Scientist: The target is a HEAT repeat domain-containing protein from Nocardiopsis, possibly a single domain of it: MFEMFGRPQRADLIVLRDIDPALEALREALNDADPEERPGLRRALAILEEAAGAEDPRLRWTRQVLADAGIDPREKEGHAVKAVRQALPGLTLKQAVDLVKQAQEER

The starting minibinder is: SKEEIIEAIKAAKEFVERLKKSAKSKGKYSPRAKKYFDKLDRIFNKFYAKGPSEYSEATLAAILIPITPIVDSLLEVIEEEDEEQ

A model of the two together, with the target as the first chain:
Amino acid sequence: MFEMFGRPQRADLIVLRDIDPALEALREALNDADPEERPGLRRALAILEEAAGAEDPRLRWTRQVLADAGIDPREKEGHAVKAVRQALPGLTLKQAVDLVKQAQEER
Amino acid sequence: SKEEIIEAIKAAKEFVERLKKSAKSKGKYSPRAKKYFDKLDRIFNKFYAKGPSEYSEATLAAILIPITPIVDSLLEVIEEEDEEQ
């Protein structure tokens, strides 16, 4: 039996999943806000966007690699996985496949 | 861990099946590519021949190890043949 104390990885996952609904709620609140409320809401939104913008650096890097190579990962998944693995050979096949699949989602 | 290796083999299988479907739909399922797809299918069939929990971690690692270089070779073939078009 292996027991791990509240690992930062689990807490980070929970926080990341909660951030997206909070971002949407803040954007809606800003749209409805009185002028006096807007500066505070804009500041709160900027803080939360900074935290949410800390996406997996490998995903950001992956999108850059594919953009530089001119590869659409939705059209040429195999080419994309090959390019990603060549750019960082330390990635396992699963890691590269997972990153390319995430990059297939629109931003 | 044993679970991570199992998931890596499953992810590889799903990816290879997507490559195979894409190659067939584009009329690019060449004899060269088929040779690598068949090689991979033999490995995956061995993996699924019994429950993954019945293999030791060492056996699962031995199954996974050859998958990556075969996939890399397959991707080279796909890229080369796409450039010839």

Colleague: Every structure and effect here comes from computational prediction, and none has experimental confirmation.

Scientist: True or false: compared with the starting design, A11T changes predicted binding very little.

Colleague: False; predicted binding improves. In the binder's first helix, A11 rests against the target's K94. Threonine keeps that contact and also reaches the target's V97, while the binder's F15 gains contact with the target's G78. The small branched side chain probably fills space that alanine leaves empty. A11T is carried forward.

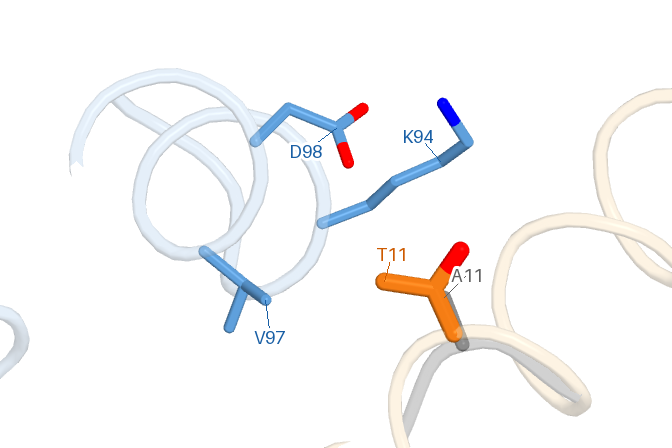
A11T near the target's K94, V97 and D98, with the old side chain gray, the new one orange and target residues blue. Throughout, dashed lines are the polar contacts of just the one model drawn; a bond that most other predictions lack is treated as absent in the text.

Scientist: Does R18K reduce the binder's affinity for the target?

Colleague: Yes, predicted affinity falls sharply. Both side chains, on the first helix, form a salt bridge with the target's E77, and lysine even avoids arginine's closeness to the target's positive K101. However, the binder's K26 loses its hydrogen bond to the backbone of the target's E75. Arginine's broad charged tip may hold this region in a way lysine cannot. R18 stays.

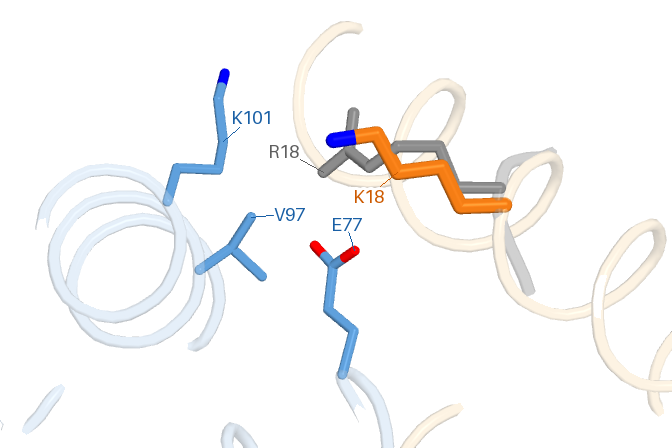
R18K beside the target's E77, V97 and K101.

Scientist: True or false: E7F, A8V and E79D together strengthen binding.

Colleague: False; predicted binding gets much weaker. Binder position 7 still only grazes the target's K94, and position 8 still leans on it. In the third helix, D79 keeps glutamate's contacts with the target's H79 and K82, salt bridge included, and adds a hydrogen bond to that histidine. These contacts don't explain the drop, and no single change can be blamed.

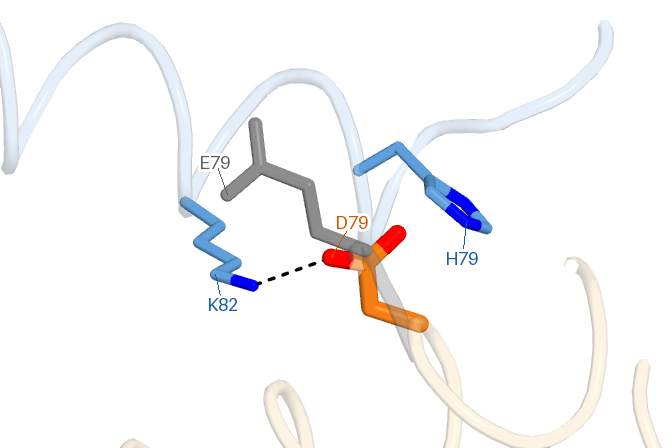
E79D with the target's H79 and K82.

Scientist: What consequence do F15A, L75M and E79L have for binding?

Colleague: Predicted binding becomes far weaker, and the variant cannot be placed reliably on the target. In the best design so far, F15 covers the target's E77, G78, V81 and V97, L75 touches its G78 and K82, and E79 pairs with that lysine. Removing the large ring plausibly leaves a hollow, but the three effects cannot be separated.

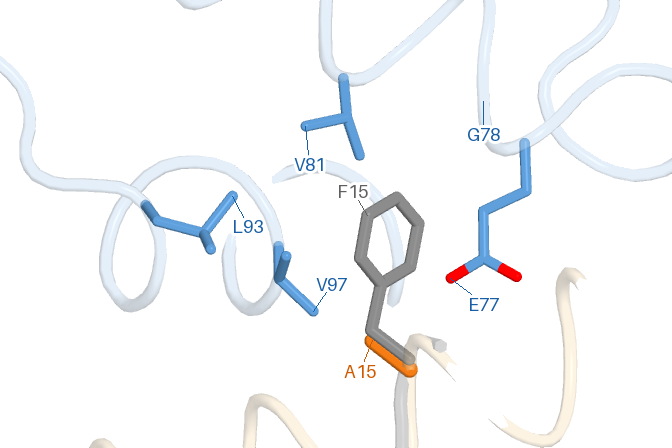
F15A, with the variant laid onto the earlier design's pose, near the target's E77, G78, V81, L93 and V97.

Scientist: True or false: compared with the best design so far, R18N, E76D and D82E change binding very little.

Colleague: False; predicted binding deteriorates. The short, neutral N18 gives up the salt bridge to the target's E77 and hardly reaches it. The binder's D76 and E14 gain salt bridges to the target's K82 and K101 respectively, and E82 keeps aspartate's hydrogen bond to the target's H79. Losing arginine may outweigh those gains, though this variant doesn't isolate it.

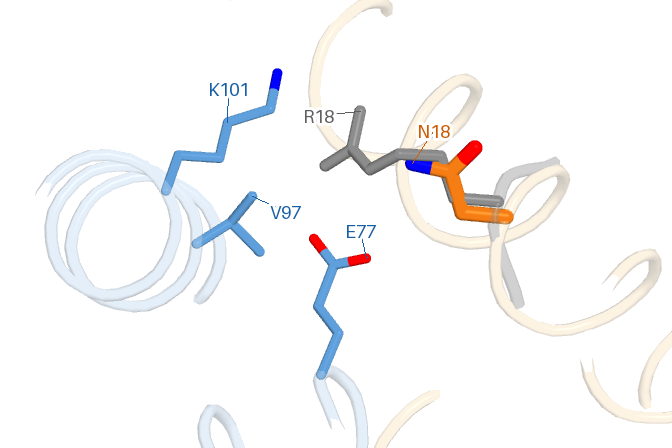
R18N alongside the target's E77, V97 and K101.

Scientist: Does V71F reduce affinity?

Colleague: Yes, predicted affinity decreases greatly, and no dependable bound arrangement emerges. V71, in the binder's third helix, makes a hydrophobic contact with the target's L93. Phenylalanine is hydrophobic too, but probably too bulky for that space. Valine stays.

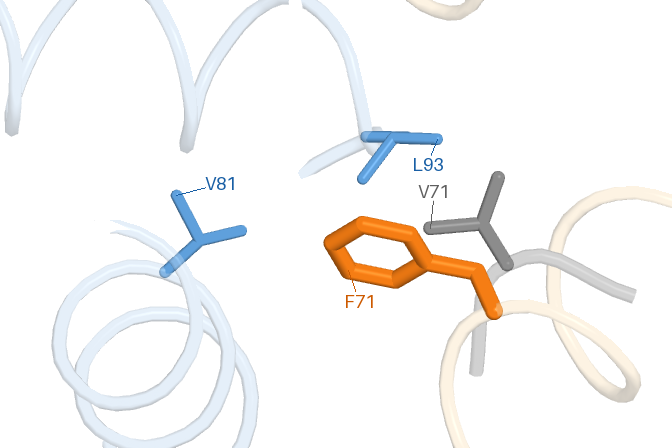
V71F near the target's V81 and L93.

Scientist: True or false: E7A strengthens binding.

Colleague: False; predicted binding is essentially unchanged. Glutamate and alanine alike only brush the target's K94. The glutamate forms no salt bridge there, so removing its charge seems to cost little. The change is not kept.

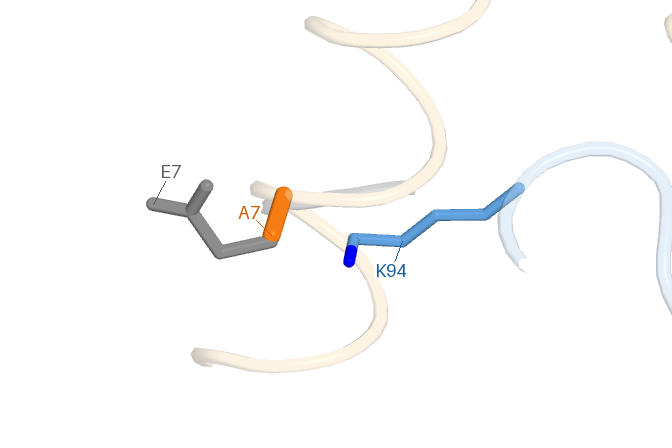
E7A next to the target's K94.

Scientist: What consequence do E4V, K46G and E79V have?

Colleague: Predicted binding becomes stronger. Binder positions 4 and 46, in the first and second helices, have no consistent target contact before or after. V79 gives up the salt bridge to the target's K82 but still nestles against it and the target's H79, while the binder's D82 gains a salt bridge to the target's K76. A compact side chain may suit this spot, although the credit belongs to the trio. All three are carried forward into the new best design so far.

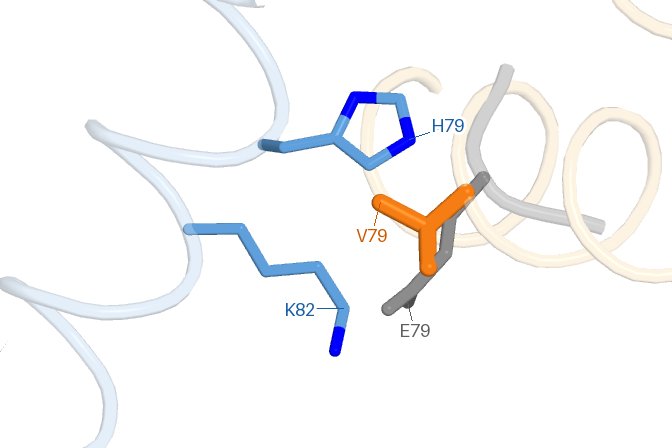
E79V against the target's H79 and K82.

Scientist: True or false: V79H changes binding very little.

Colleague: False; predicted binding deteriorates. Like valine, the new histidine lies against the target's H79 and K82. But the binder's E76 loses contact with that lysine, and its D82 loses the salt bridge to the target's K76. The larger ring may nudge this end of the helix out of position. V79 stays.

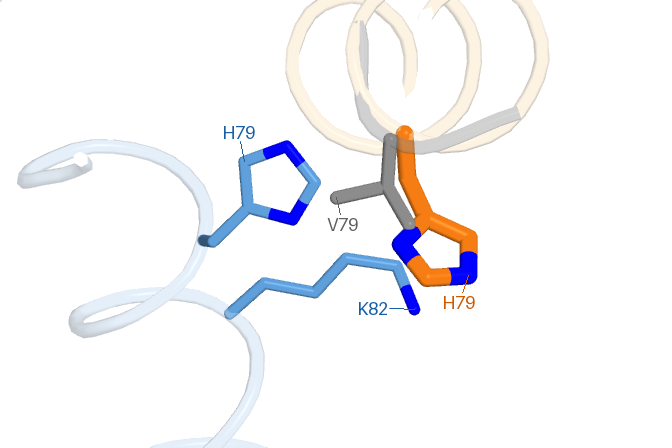
V79H facing the target's H79 and K82.

Scientist: Do E7A, F15L and D41S reduce affinity?

Colleague: Yes, predicted affinity decreases. Of the target residues under F15, leucine keeps only E77, losing G78, V81 and V97. Binder position 7 remains marginal, and position 41, in the second helix, makes no lasting target contact either way. Since E7A alone seems neutral, the lost hydrophobic coverage is the likeliest cause, though D41S could contribute.

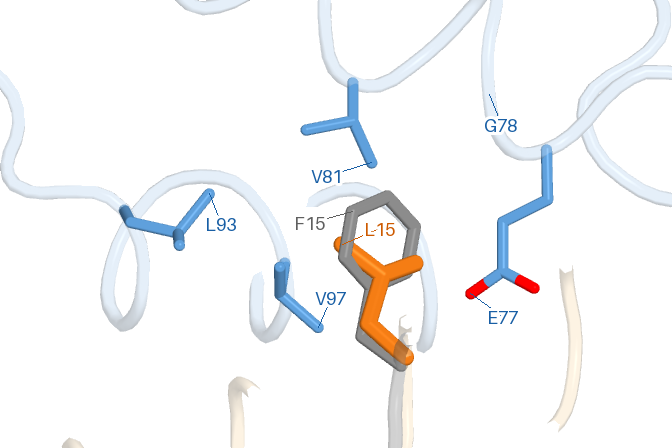
F15L among the target's E77, G78, V81, L93 and V97.

Scientist: True or false: A8W, F15W and E76T strengthen binding.

Colleague: False; predicted binding gets much weaker. W8 extends from the target's K94 to its L93 and V97, and the binder's T68 also meets L93, but its T11 loses both K94 and V97. W15 adds a hydrogen bond to the target's E77 while losing G78, and T76 scarcely reaches the target's K82, which glutamate rests against. The two big rings may crowd out the close fit around T11, though their separate effects are unknown.

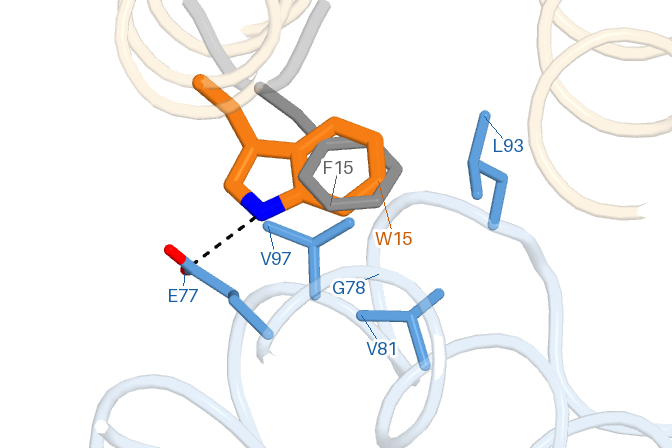
F15W with the target's E77, G78, V81, L93 and V97.

Scientist: What consequence does L75Y have?

Colleague: Predicted binding becomes far weaker, with no trustworthy placement of the binder. In the best design so far, L75 fits against the target's G78, V81 and K82. Glycine has no side chain, so the binder can approach closely there, and tyrosine's long, rigid ring probably cannot be accommodated. Leucine stays.

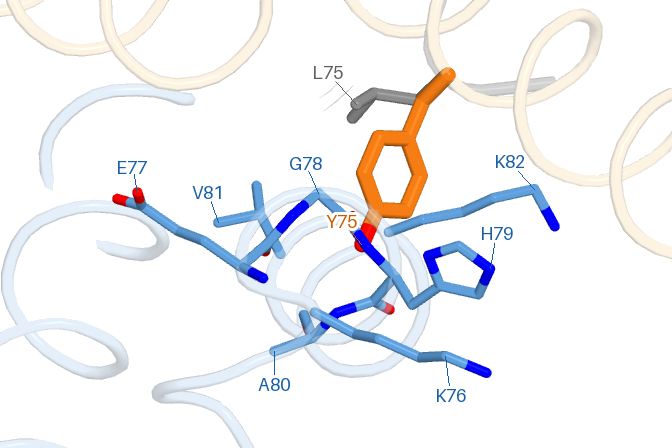
L75Y, with the variant laid onto the earlier design's pose, beside target residues K76 through K82.

Scientist: True or false: I78H changes binding very little.

Colleague: False; predicted binding deteriorates. This third-helix residue makes only glancing contact, with the target's H79 as isoleucine and its G78 as histidine. The losses lie elsewhere: the binder's K26 and D82 lose their hydrogen bonds to the target's E75 backbone and H79 respectively, and its L75 loses the target's V81. Isoleucine may help hold those residues in place, so it stays.

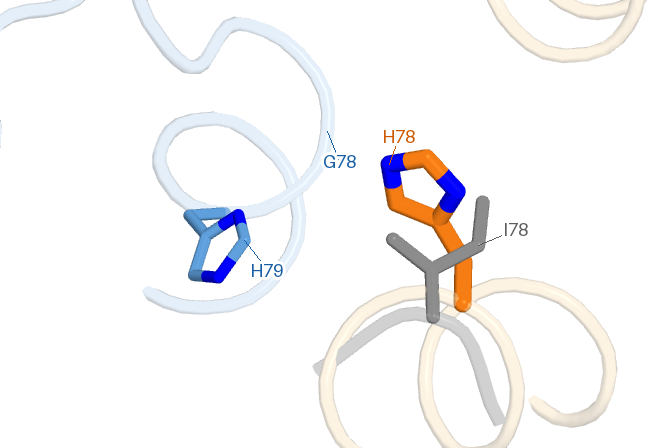
I78H near the target's G78 and H79.

Scientist: Do E7A, T11S and V79E reduce affinity?

Colleague: Yes, predicted affinity drops steeply. Serine lacks threonine's methyl group and keeps the target's K94 but loses V97. The binder's E79 regains the salt bridge to the target's K82, its F15 picks up L93, and position 7 stays peripheral. Meanwhile the binder's A8, L75 and D82 lose their respective links to the target's K94, V81 and K76. Undoing features of both earlier gains probably accounts for the drop, in unknown shares.

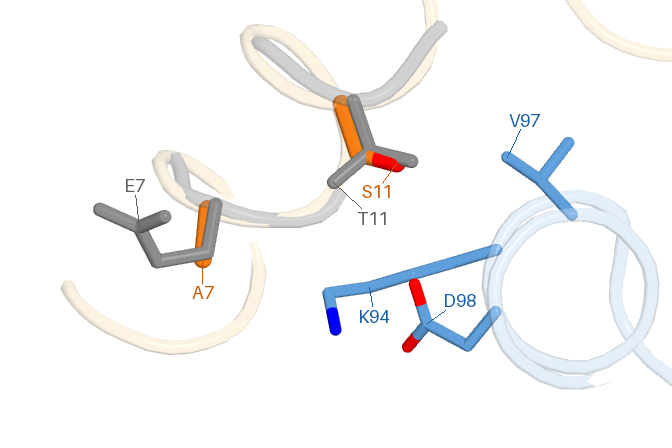
T11S and E7A near the target's K94, V97 and D98.

Scientist: True or false: E7A alone strengthens binding, now that the binder carries V4, G46 and V79.

Colleague: False; predicted binding is again essentially unchanged. Either side chain just skims the target's K94, which suggests that this position contributes little. E7 stays.

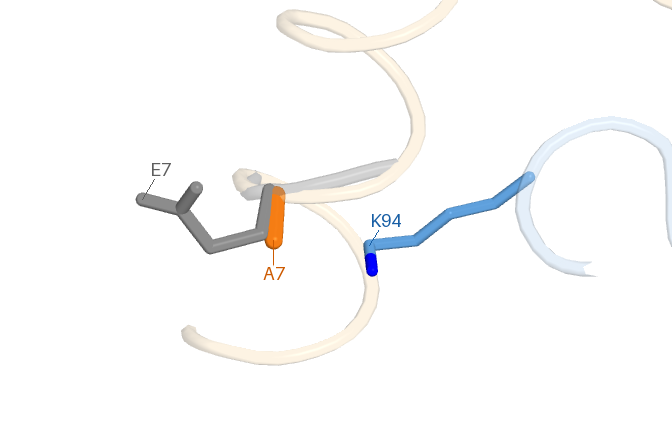
E7A and the target's K94.

Scientist: What consequence does F15I have?

Colleague: Predicted binding becomes much weaker. Isoleucine keeps contact with the target's E77, V81 and V97 but loses G78. Hydrophobicity alone seems insufficient, and phenylalanine's flat ring probably matches this surface best. Alanine, leucine and tryptophan also appear only in poorer variants, though always with other changes.

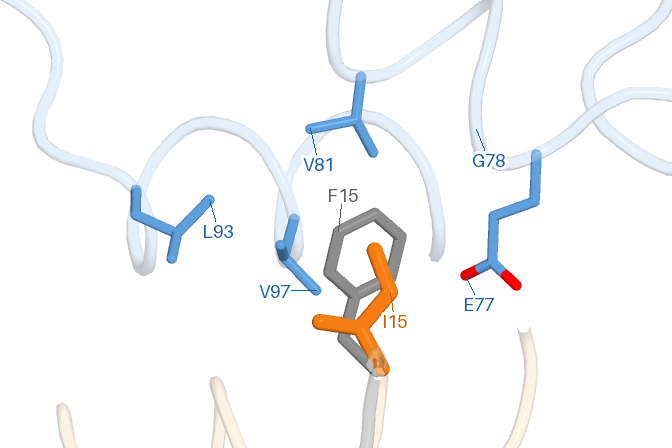
F15I amid the target's E77, G78, V81, L93 and V97.

Scientist: Which design is best overall?

Colleague: The one carrying E4V, A11T, K46G and E79V, which has a confidently modelled interface and is predicted to bind far better than the start: SKEVIIEAIKTAKEFVERLKKSAKSKGKYSPRAKKYFDKLDRIFNGFYAKGPSEYSEATLAAILIPITPIVDSLLEVIVEEDEEQ

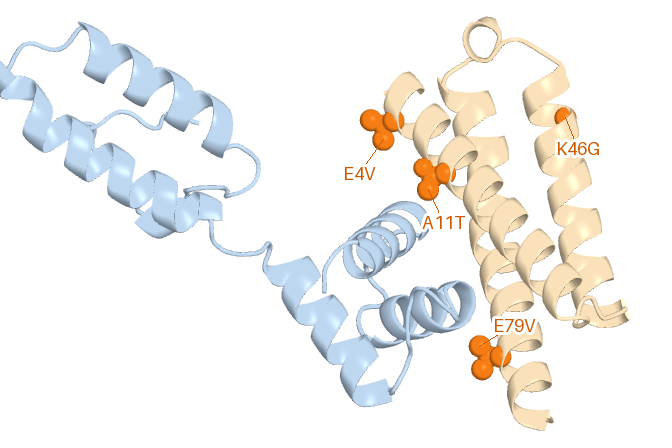
The final complex, with the target pale blue, the binder pale orange and side chains that differ from the start as orange spheres.

Scientist: What does this target want from a binder?

Colleague: The predictions favor a closely fitted hydrophobic center from the binder's first and third helices. That means phenylalanine at 15 over the target's E77, G78, V81 and V97, leucine at 75 against its G78, V81 and K82, and valine at 71 against its L93. Small A8 and T11 suit the target's K94, with threonine also reaching V97. Valine at 79 is preferred to histidine beside the target's H79 and K82, and isoleucine at 78 seems to support the fit.

Around that center, the favored design pairs binder R18 with target E77, binder D72 with target R85, and binder D82 with target K76 and H79. Its K26 hydrogen-bonds to the target's E75 backbone, and its E76 rests on the target's K82, although D72 and K26 are never varied. Position 7 tolerates alanine.

The predictions argue against aromatic bulk at 71 or 75, replacing F15, shrinking T11, and treating lysine as a substitute for R18. Extra salt bridges and hydrogen bonds appear in several poorer variants, so they seem a bad trade for close packing.